The target is a ribosomal protein eL8/eL30/eS12/Gadd45 domain-containing protein from Selenomonadaceae, possibly just one domain of it: MDARMESRIENLLSMAARARRIVSGAFMAEETLRKGRGKYLLLAADAAEETKRKFLDMAERDRVPHVELMTTERLGRCLGKEYRAVAVLIDSGFAERLGAYLHEISTGVD

The starting binder is a 113-residue nanobody (VHH): EVQLVESGGGVVQPGGSLRLSCVASRINIAFSSHAWYRQTPGNQRDWLATIRIIGSPLYADSVKGRFTVSRDNAKNTVYLQMNSLRPEDTALYYCRDNVLGYWGQGTLVTVSS

Structure prediction before any mutation:
Amino acid sequence: MDARMESRIENLLSMAARARRIVSGAFMAEETLRKGRGKYLLLAADAAEETKRKFLDMAERDRVPHVELMTTERLGRCLGKEYRAVAVLIDSGFAERLGAYLHEISTGVD
Amino acid sequence: EVQLVESGGGVVQPGGSLRLSCVASRINIAFSSHAWYRQTPGNQRDWLATIRIIGSPLYADSVKGRFTVSRDNAKNTVYLQMNSLRPEDTALYYCRDNVLGYWGQGTLVTVSS
């Protein structure tokens, strides 16, 4: 993923944080997914494998789309935190926008 | 648009094996996570297995040891090898791209004695 696309995703996540449409941290993310309120799961690429497996299992069970990208430092920074291994979008609009950016990456522009 | 097409379903006796294929178009499977699900009438789609970009595949307890997910990046295809099939494995099987949340149309597997 190039730096320009990472910036667009970071800006989207920052906007979601300001709008209170994203939760982060293991406790809040787990509660959100368990209650069926998660719309998109984000895992930092450098998160511990045990953490990734836990949250991936939860997302798969509820058919929540998900991606591994960014470092814990960068994901945390987007959300106004120092470090975050996991975040969950709770808004379908932001989730659809994120999906659109990721689609551009996987198929090329346009 | 992204398209996922499953194939390889059919009728098989208990204890038998099948290999399902999921051919993707307009998405490069090498850069995405993919999963297999199955559905019986009146129920939600149940997760079975996930193949990640990096890391070990994940399996639901109900199929661990019997099913194996794999991929061939050159053919842009994801596979589900199903061994030791049981009547309760009878279902419509779907592949899914986890990043975009896109589904195939499904392939029917019938295990009957």

The site comprises a largely charged helix (target E49 to R61), a loop (R63 to P65), strand residues Y40 and H66 to E68, and a second helix (G99 to T107). Numbering is sequential along each chain and follows no antibody scheme. All structures and binding effects here are computed, not measured. Each trial makes one substitution in the current lead, the best binder design so far.

## Trial 1: I27Q

Against the starting design, I27Q is predicted to leave binding essentially unchanged. In CDR1, I27 rests against target S106, which the polar glutamine only grazes. Binder R52 gains a salt bridge to target E68, but the starting design remains the current lead.

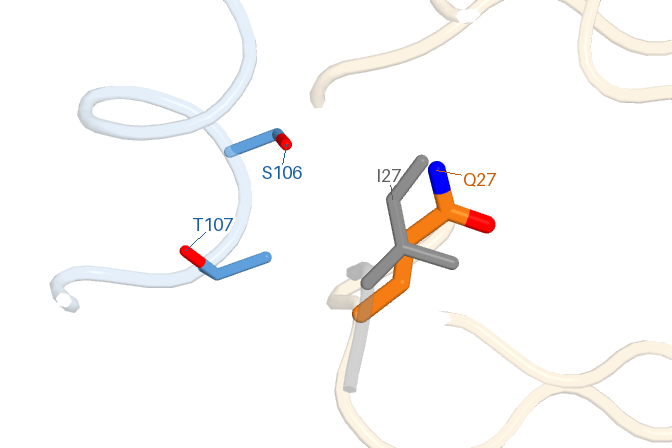
I27Q beside target S106 and T107, with the old side chain gray, the new one orange and target residues blue. The close-ups each come from a single predicted structure, whose polar contacts are dashed; a bond that most other predictions lack is treated as absent in the text.

## Trial 2: R96N

R96N is a large predicted loss for binding. R96, in CDR3, lies against target R63 and hydrogen-bonds to its backbone. The variant yields no reliable model of the complex, plausibly because asparagine is too short to make that bond.

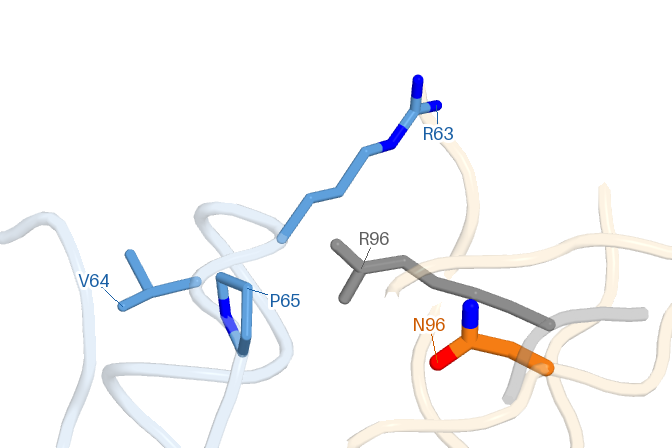
R96N with target R63, V64 and P65.

## Trial 3: L100Y

With L100Y, predicted binding weakens sharply. The CDR3 leucine sits against L102 and H103 on the target's second helix. The tyrosine variant cannot be placed with confidence; a large, rigid ring may not fit where the branched aliphatic chain does.

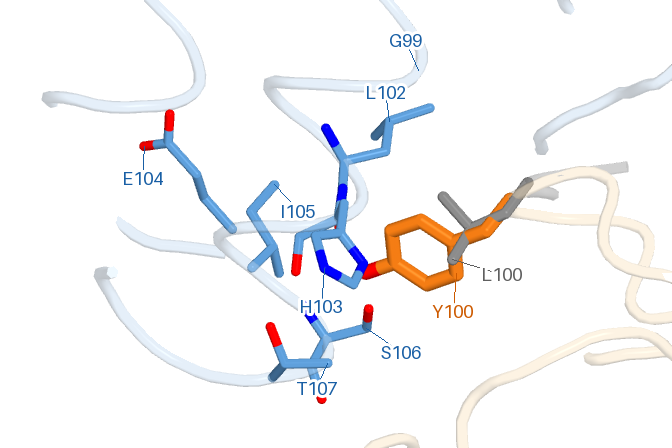
L100Y, laid onto the current lead's pose, with target G99 and L102 to T107.

## Trial 4: R52G

Compared with the current lead, R52G is predicted to make a much poorer binder. R52, in CDR2, forms a salt bridge with target E49, despite the like charge of target R53 nearby. Glycine removes both interactions, and no dependable binding pose emerges, suggesting that the attraction outweighs the repulsion.

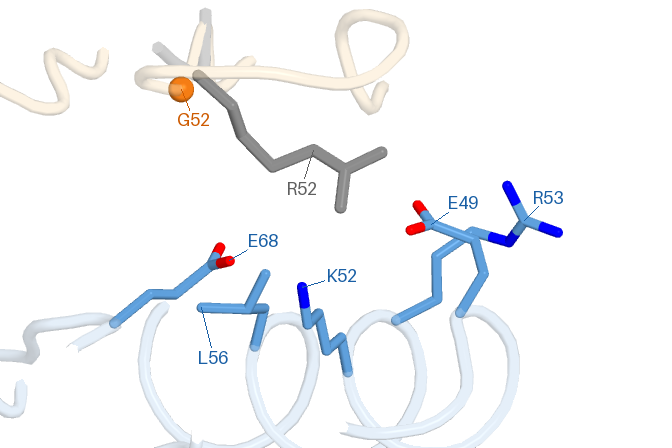
R52G, laid onto the current lead's pose, with target E49, K52, R53, L56 and E68.

## Trial 5: I27Y

I27Y is a predicted gain for binding. Tyrosine keeps isoleucine's contact with target S106, and binder F31 now meets that serine too. The broad ring may help CDR1 settle against the end of the helix. I27Y is carried forward.

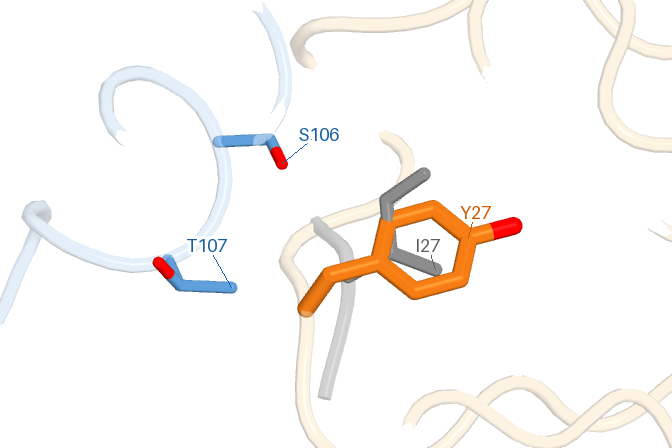
I27Y with target S106 and T107.

## Trial 6: L100H

With L100H, modelled binding falls steeply. Histidine replaces the CDR3 leucine that touches target L102 and H103, and the binder's placement becomes uncertain. Since histidine is smaller than tyrosine, flat shape or polarity may be as much of a problem as bulk.

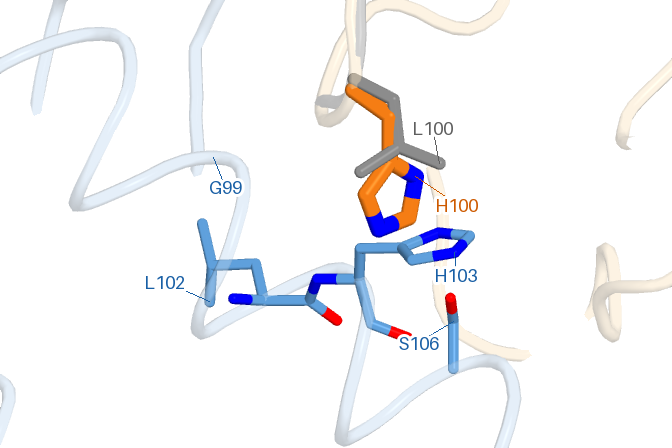
L100H, laid onto the current lead's pose, with target G99, L102, H103 and S106.

## Trial 7: R96T

Against the current lead, R96T is predicted to leave a far poorer binder. Threonine makes no lasting target contact in place of arginine's hold on R63. Framework Y37 shifts its packing from target R63 to E60, and framework Q44 loses both its hydrogen bond and its packing with R63. R96 thus appears to support a whole cluster of contacts.

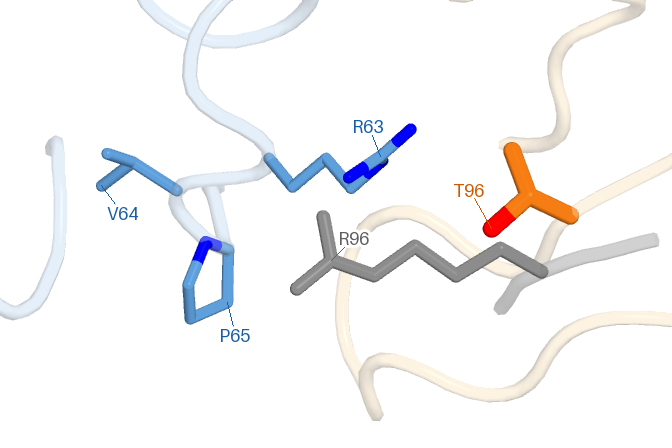
R96T with target R63, V64 and P65.

## Trial 8: T50V

T50V is a major predicted loss for binding. T50, in CDR2, touches target E60 and hydrogen-bonds to it. Valine has nearly the same shape, with a methyl replacing the hydroxyl, yet gives no trustworthy model of the complex. This points to the hydrogen bond, since a carboxylate is costly to cover without a polar partner.

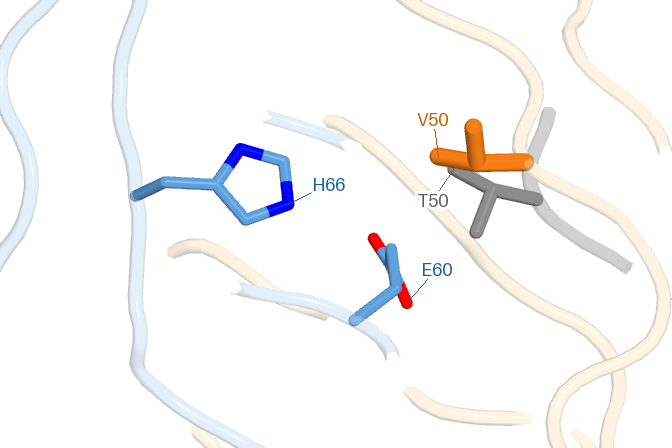
T50V with target E60 and H66.

## Trial 9: V99M

With V99M, predicted binding improves. Both side chains at this CDR3 position nestle against target V67 and L102, and the backbone keeps its hydrogen bond to target Y40. Binder F31 gains contact with target I105. The longer, flexible methionine may fill this hydrophobic patch better, though its partners are unchanged. V99M joins I27Y in the current lead.

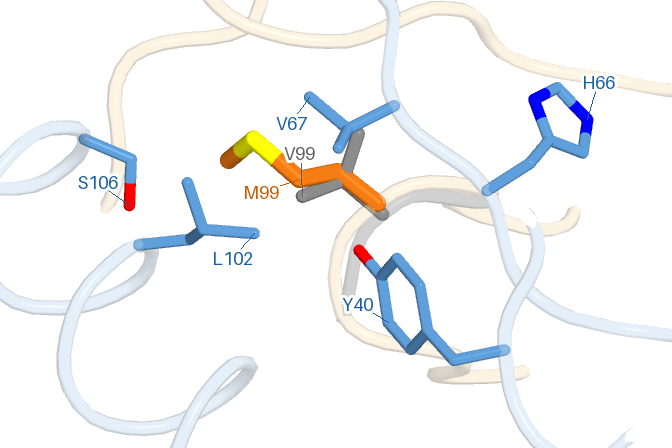
V99M with target Y40, H66, V67, L102 and S106.

## Trial 10: N28Y

Relative to the current lead, N28Y is predicted to leave the binder about as good. This CDR1 residue hydrogen-bonds to target S106 backbone to backbone, which tyrosine can do as well as asparagine. The ring adds contact with target T107 without evident benefit, and N28 stays.

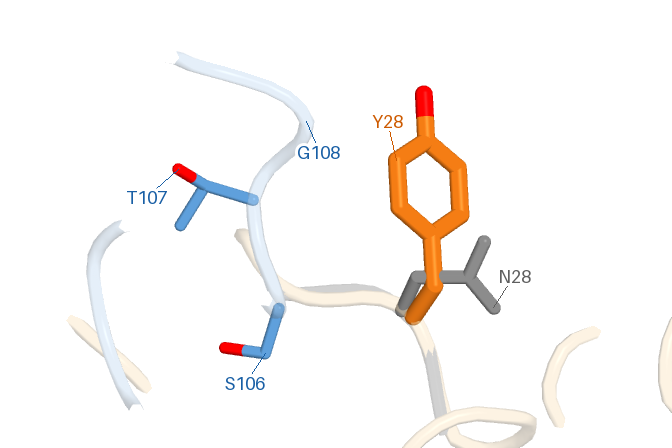
N28Y with target S106, T107 and G108.

## Trial 11: T50I

T50I is a large loss for computed binding. Isoleucine touches target L56 as well as E60 but cannot supply threonine's hydrogen bond. Binder R52 gains a salt bridge to target E68 while nearing the like-charged K52, and binder Q44 stops packing against target R63. As with valine, the missing hydroxyl is the likely cause, and extra nonpolar contact does not compensate.

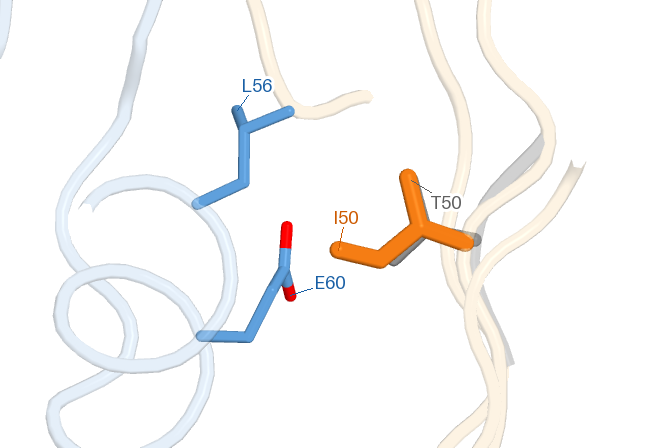
T50I with target L56 and E60.

## Trial 12: R52N

With R52N, predicted binding weakens greatly. In the current lead, this CDR2 arginine pairs with target E49 and lies against L56. The asparagine variant has no well-defined bound arrangement. Taken with glycine, this suggests that the position needs length, positive charge or both.

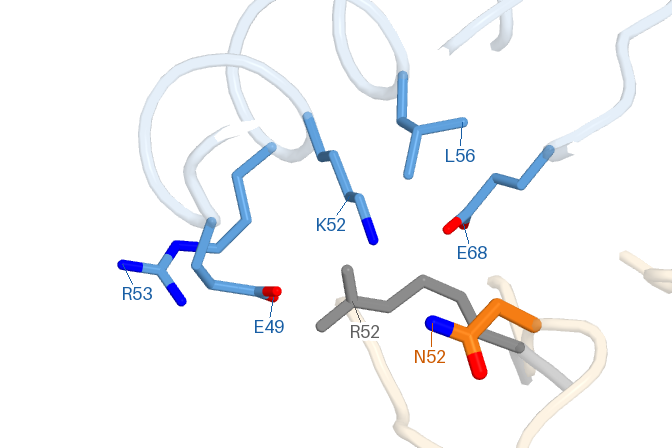
R52N, laid onto the current lead's pose, with target E49, K52, R53, L56 and E68.

## Trial 13: N98S

Against the current lead, N98S is predicted to give a much better binder. At this CDR3 position, serine keeps the hydrogen bond to target E60 and the packing and backbone pairing with H66, while giving up asparagine's additional hydrogen bond to H66. Elsewhere, binder Y27 meets target T107, framework W47 meets D57, and R52 gains a salt bridge to E68. The smaller side chain may let the whole binder seat more closely. N98S is carried forward.

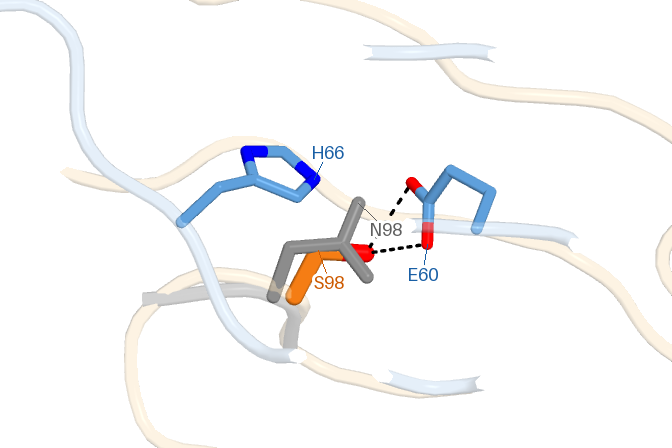
N98S with target E60 and H66.

## Trial 14: S98G

S98G is a predicted loss for binding. Glycine retains the backbone pairing with target H66 but loses serine's packing there and its hydrogen bond to E60. Binder S33 picks up a hydrogen bond to H66, while Y27 leaves target T107. Smallness alone seems insufficient, and glycine may also loosen the loop.

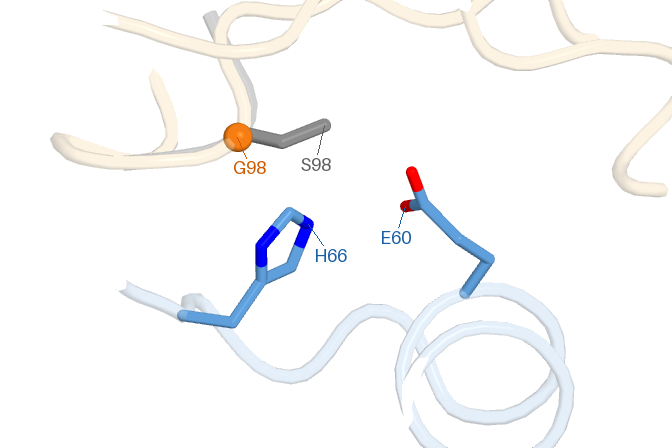
S98G with target E60 and H66.

## Trial 15: S32H

With S32H, modelled binding holds steady. The CDR1 serine merely brushes target S106, whereas histidine hydrogen-bonds to it. However, binder N28 and F31 lose their contacts with S106, and Y27 loses its contact with T107. The changes appear to cancel, and S32 is retained.

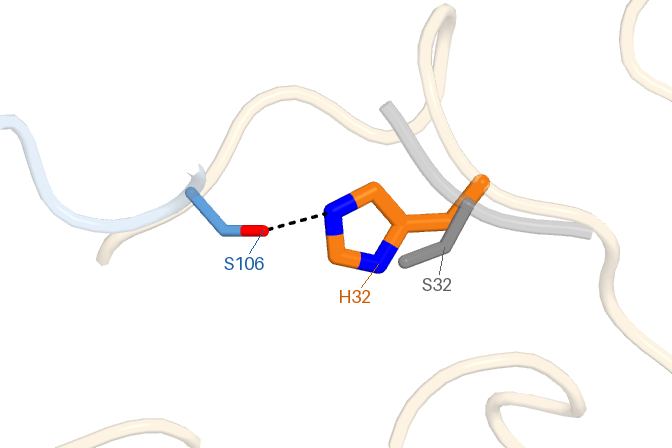
S32H with target S106.

## Trial 16: R96I

Compared with the current lead, R96I is predicted to leave a far weaker binder. Isoleucine loses arginine's bond and packing with target R63 and finds no stable replacement. Binder Q44 no longer packs against R63, and the backbones of binder R45 and S56 lose hydrogen bonds to target R63 and R53, respectively. Shorter residues, polar or hydrophobic, seem unable to match arginine's reach.

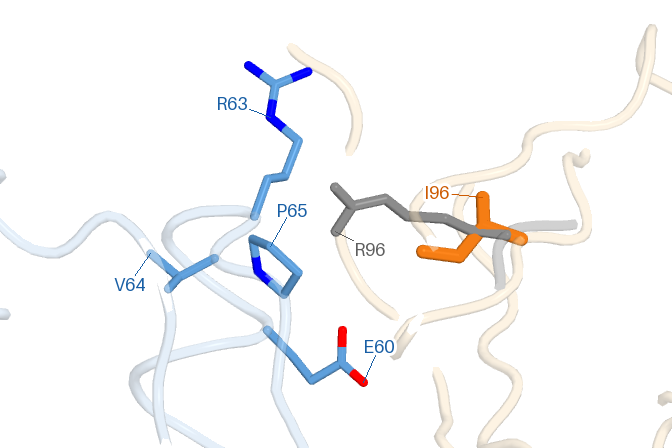
R96I with target E60, R63, V64 and P65.

## Trial 17: S98T

S98T is predicted to be roughly binding-neutral. Threonine keeps the backbone pairing with target H66 and touches both H66 and E60, but hydrogen-bonds to H66 instead of E60. Binder N28 and F31 lose contact with target S106. A small hydroxyl-bearing residue appears to serve with either partner, and S98 stays.

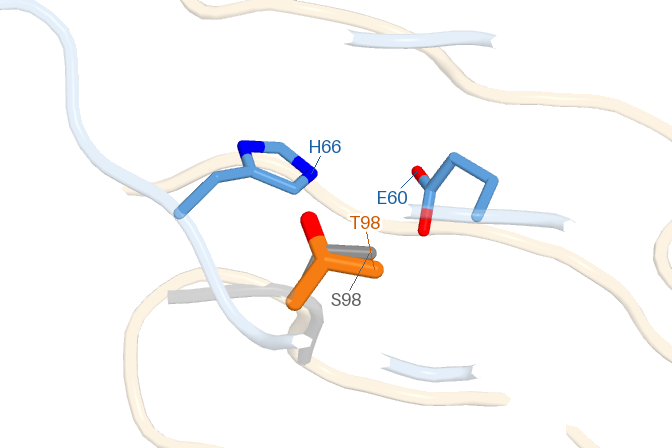
S98T with target E60 and H66.

## Trial 18: Y27S

With Y27S, predicted binding stays about level. Serine only skims target S106 and T107, where tyrosine rests against both, and binder W47 loses contact with target D57. The contacts do not explain why this costs so little; tyrosine may matter less once M99 and S98 are present. Y27 is kept.

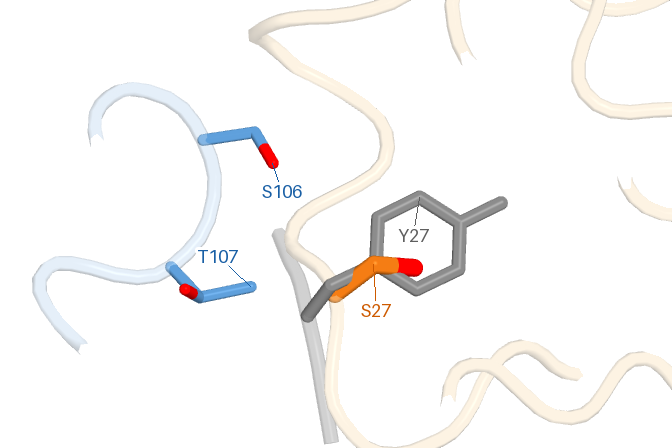
Y27S with target S106 and T107.

## The resulting design

The overall best design carries I27Y+N98S+V99M. It has a confidently modelled interface and is predicted to bind far better than the start: EVQLVESGGGVVQPGGSLRLSCVASRYNIAFSSHAWYRQTPGNQRDWLATIRIIGSPLYADSVKGRFTVSRDNAKNTVYLQMNSLRPEDTALYYCRDSMLGYWGQGTLVTVSS

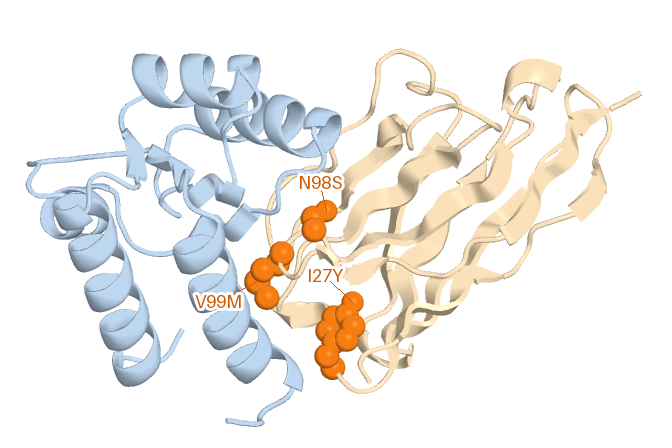
The whole final complex, with the target pale blue, the binder pale orange and side chains that differ from the start as orange spheres.

The predictions favor a polar core around target E60, R63 and H66. Binder position 50 does best with threonine, whose hydroxyl bonds to E60, and position 98 with serine or threonine. Position 96 favors arginine, which reaches the backbone of R63 amid framework residues Y37, Q44, R45 and W103, none of which was varied. Arginine is also preferred at 52, where it pairs with target E49 and E68.

Beside this core, the predictions favor aliphatic side chains: methionine at 99 against target V67 and L102, and leucine at 100 against L102 and H103. CDR1 is more forgiving at positions 27, 28 and 32, where tyrosine at 27 helps in the starting design but appears dispensable later. The changes to avoid are shortening either arginine, making position 50 nonpolar, putting tyrosine or histidine at 100, and placing asparagine or glycine at 98.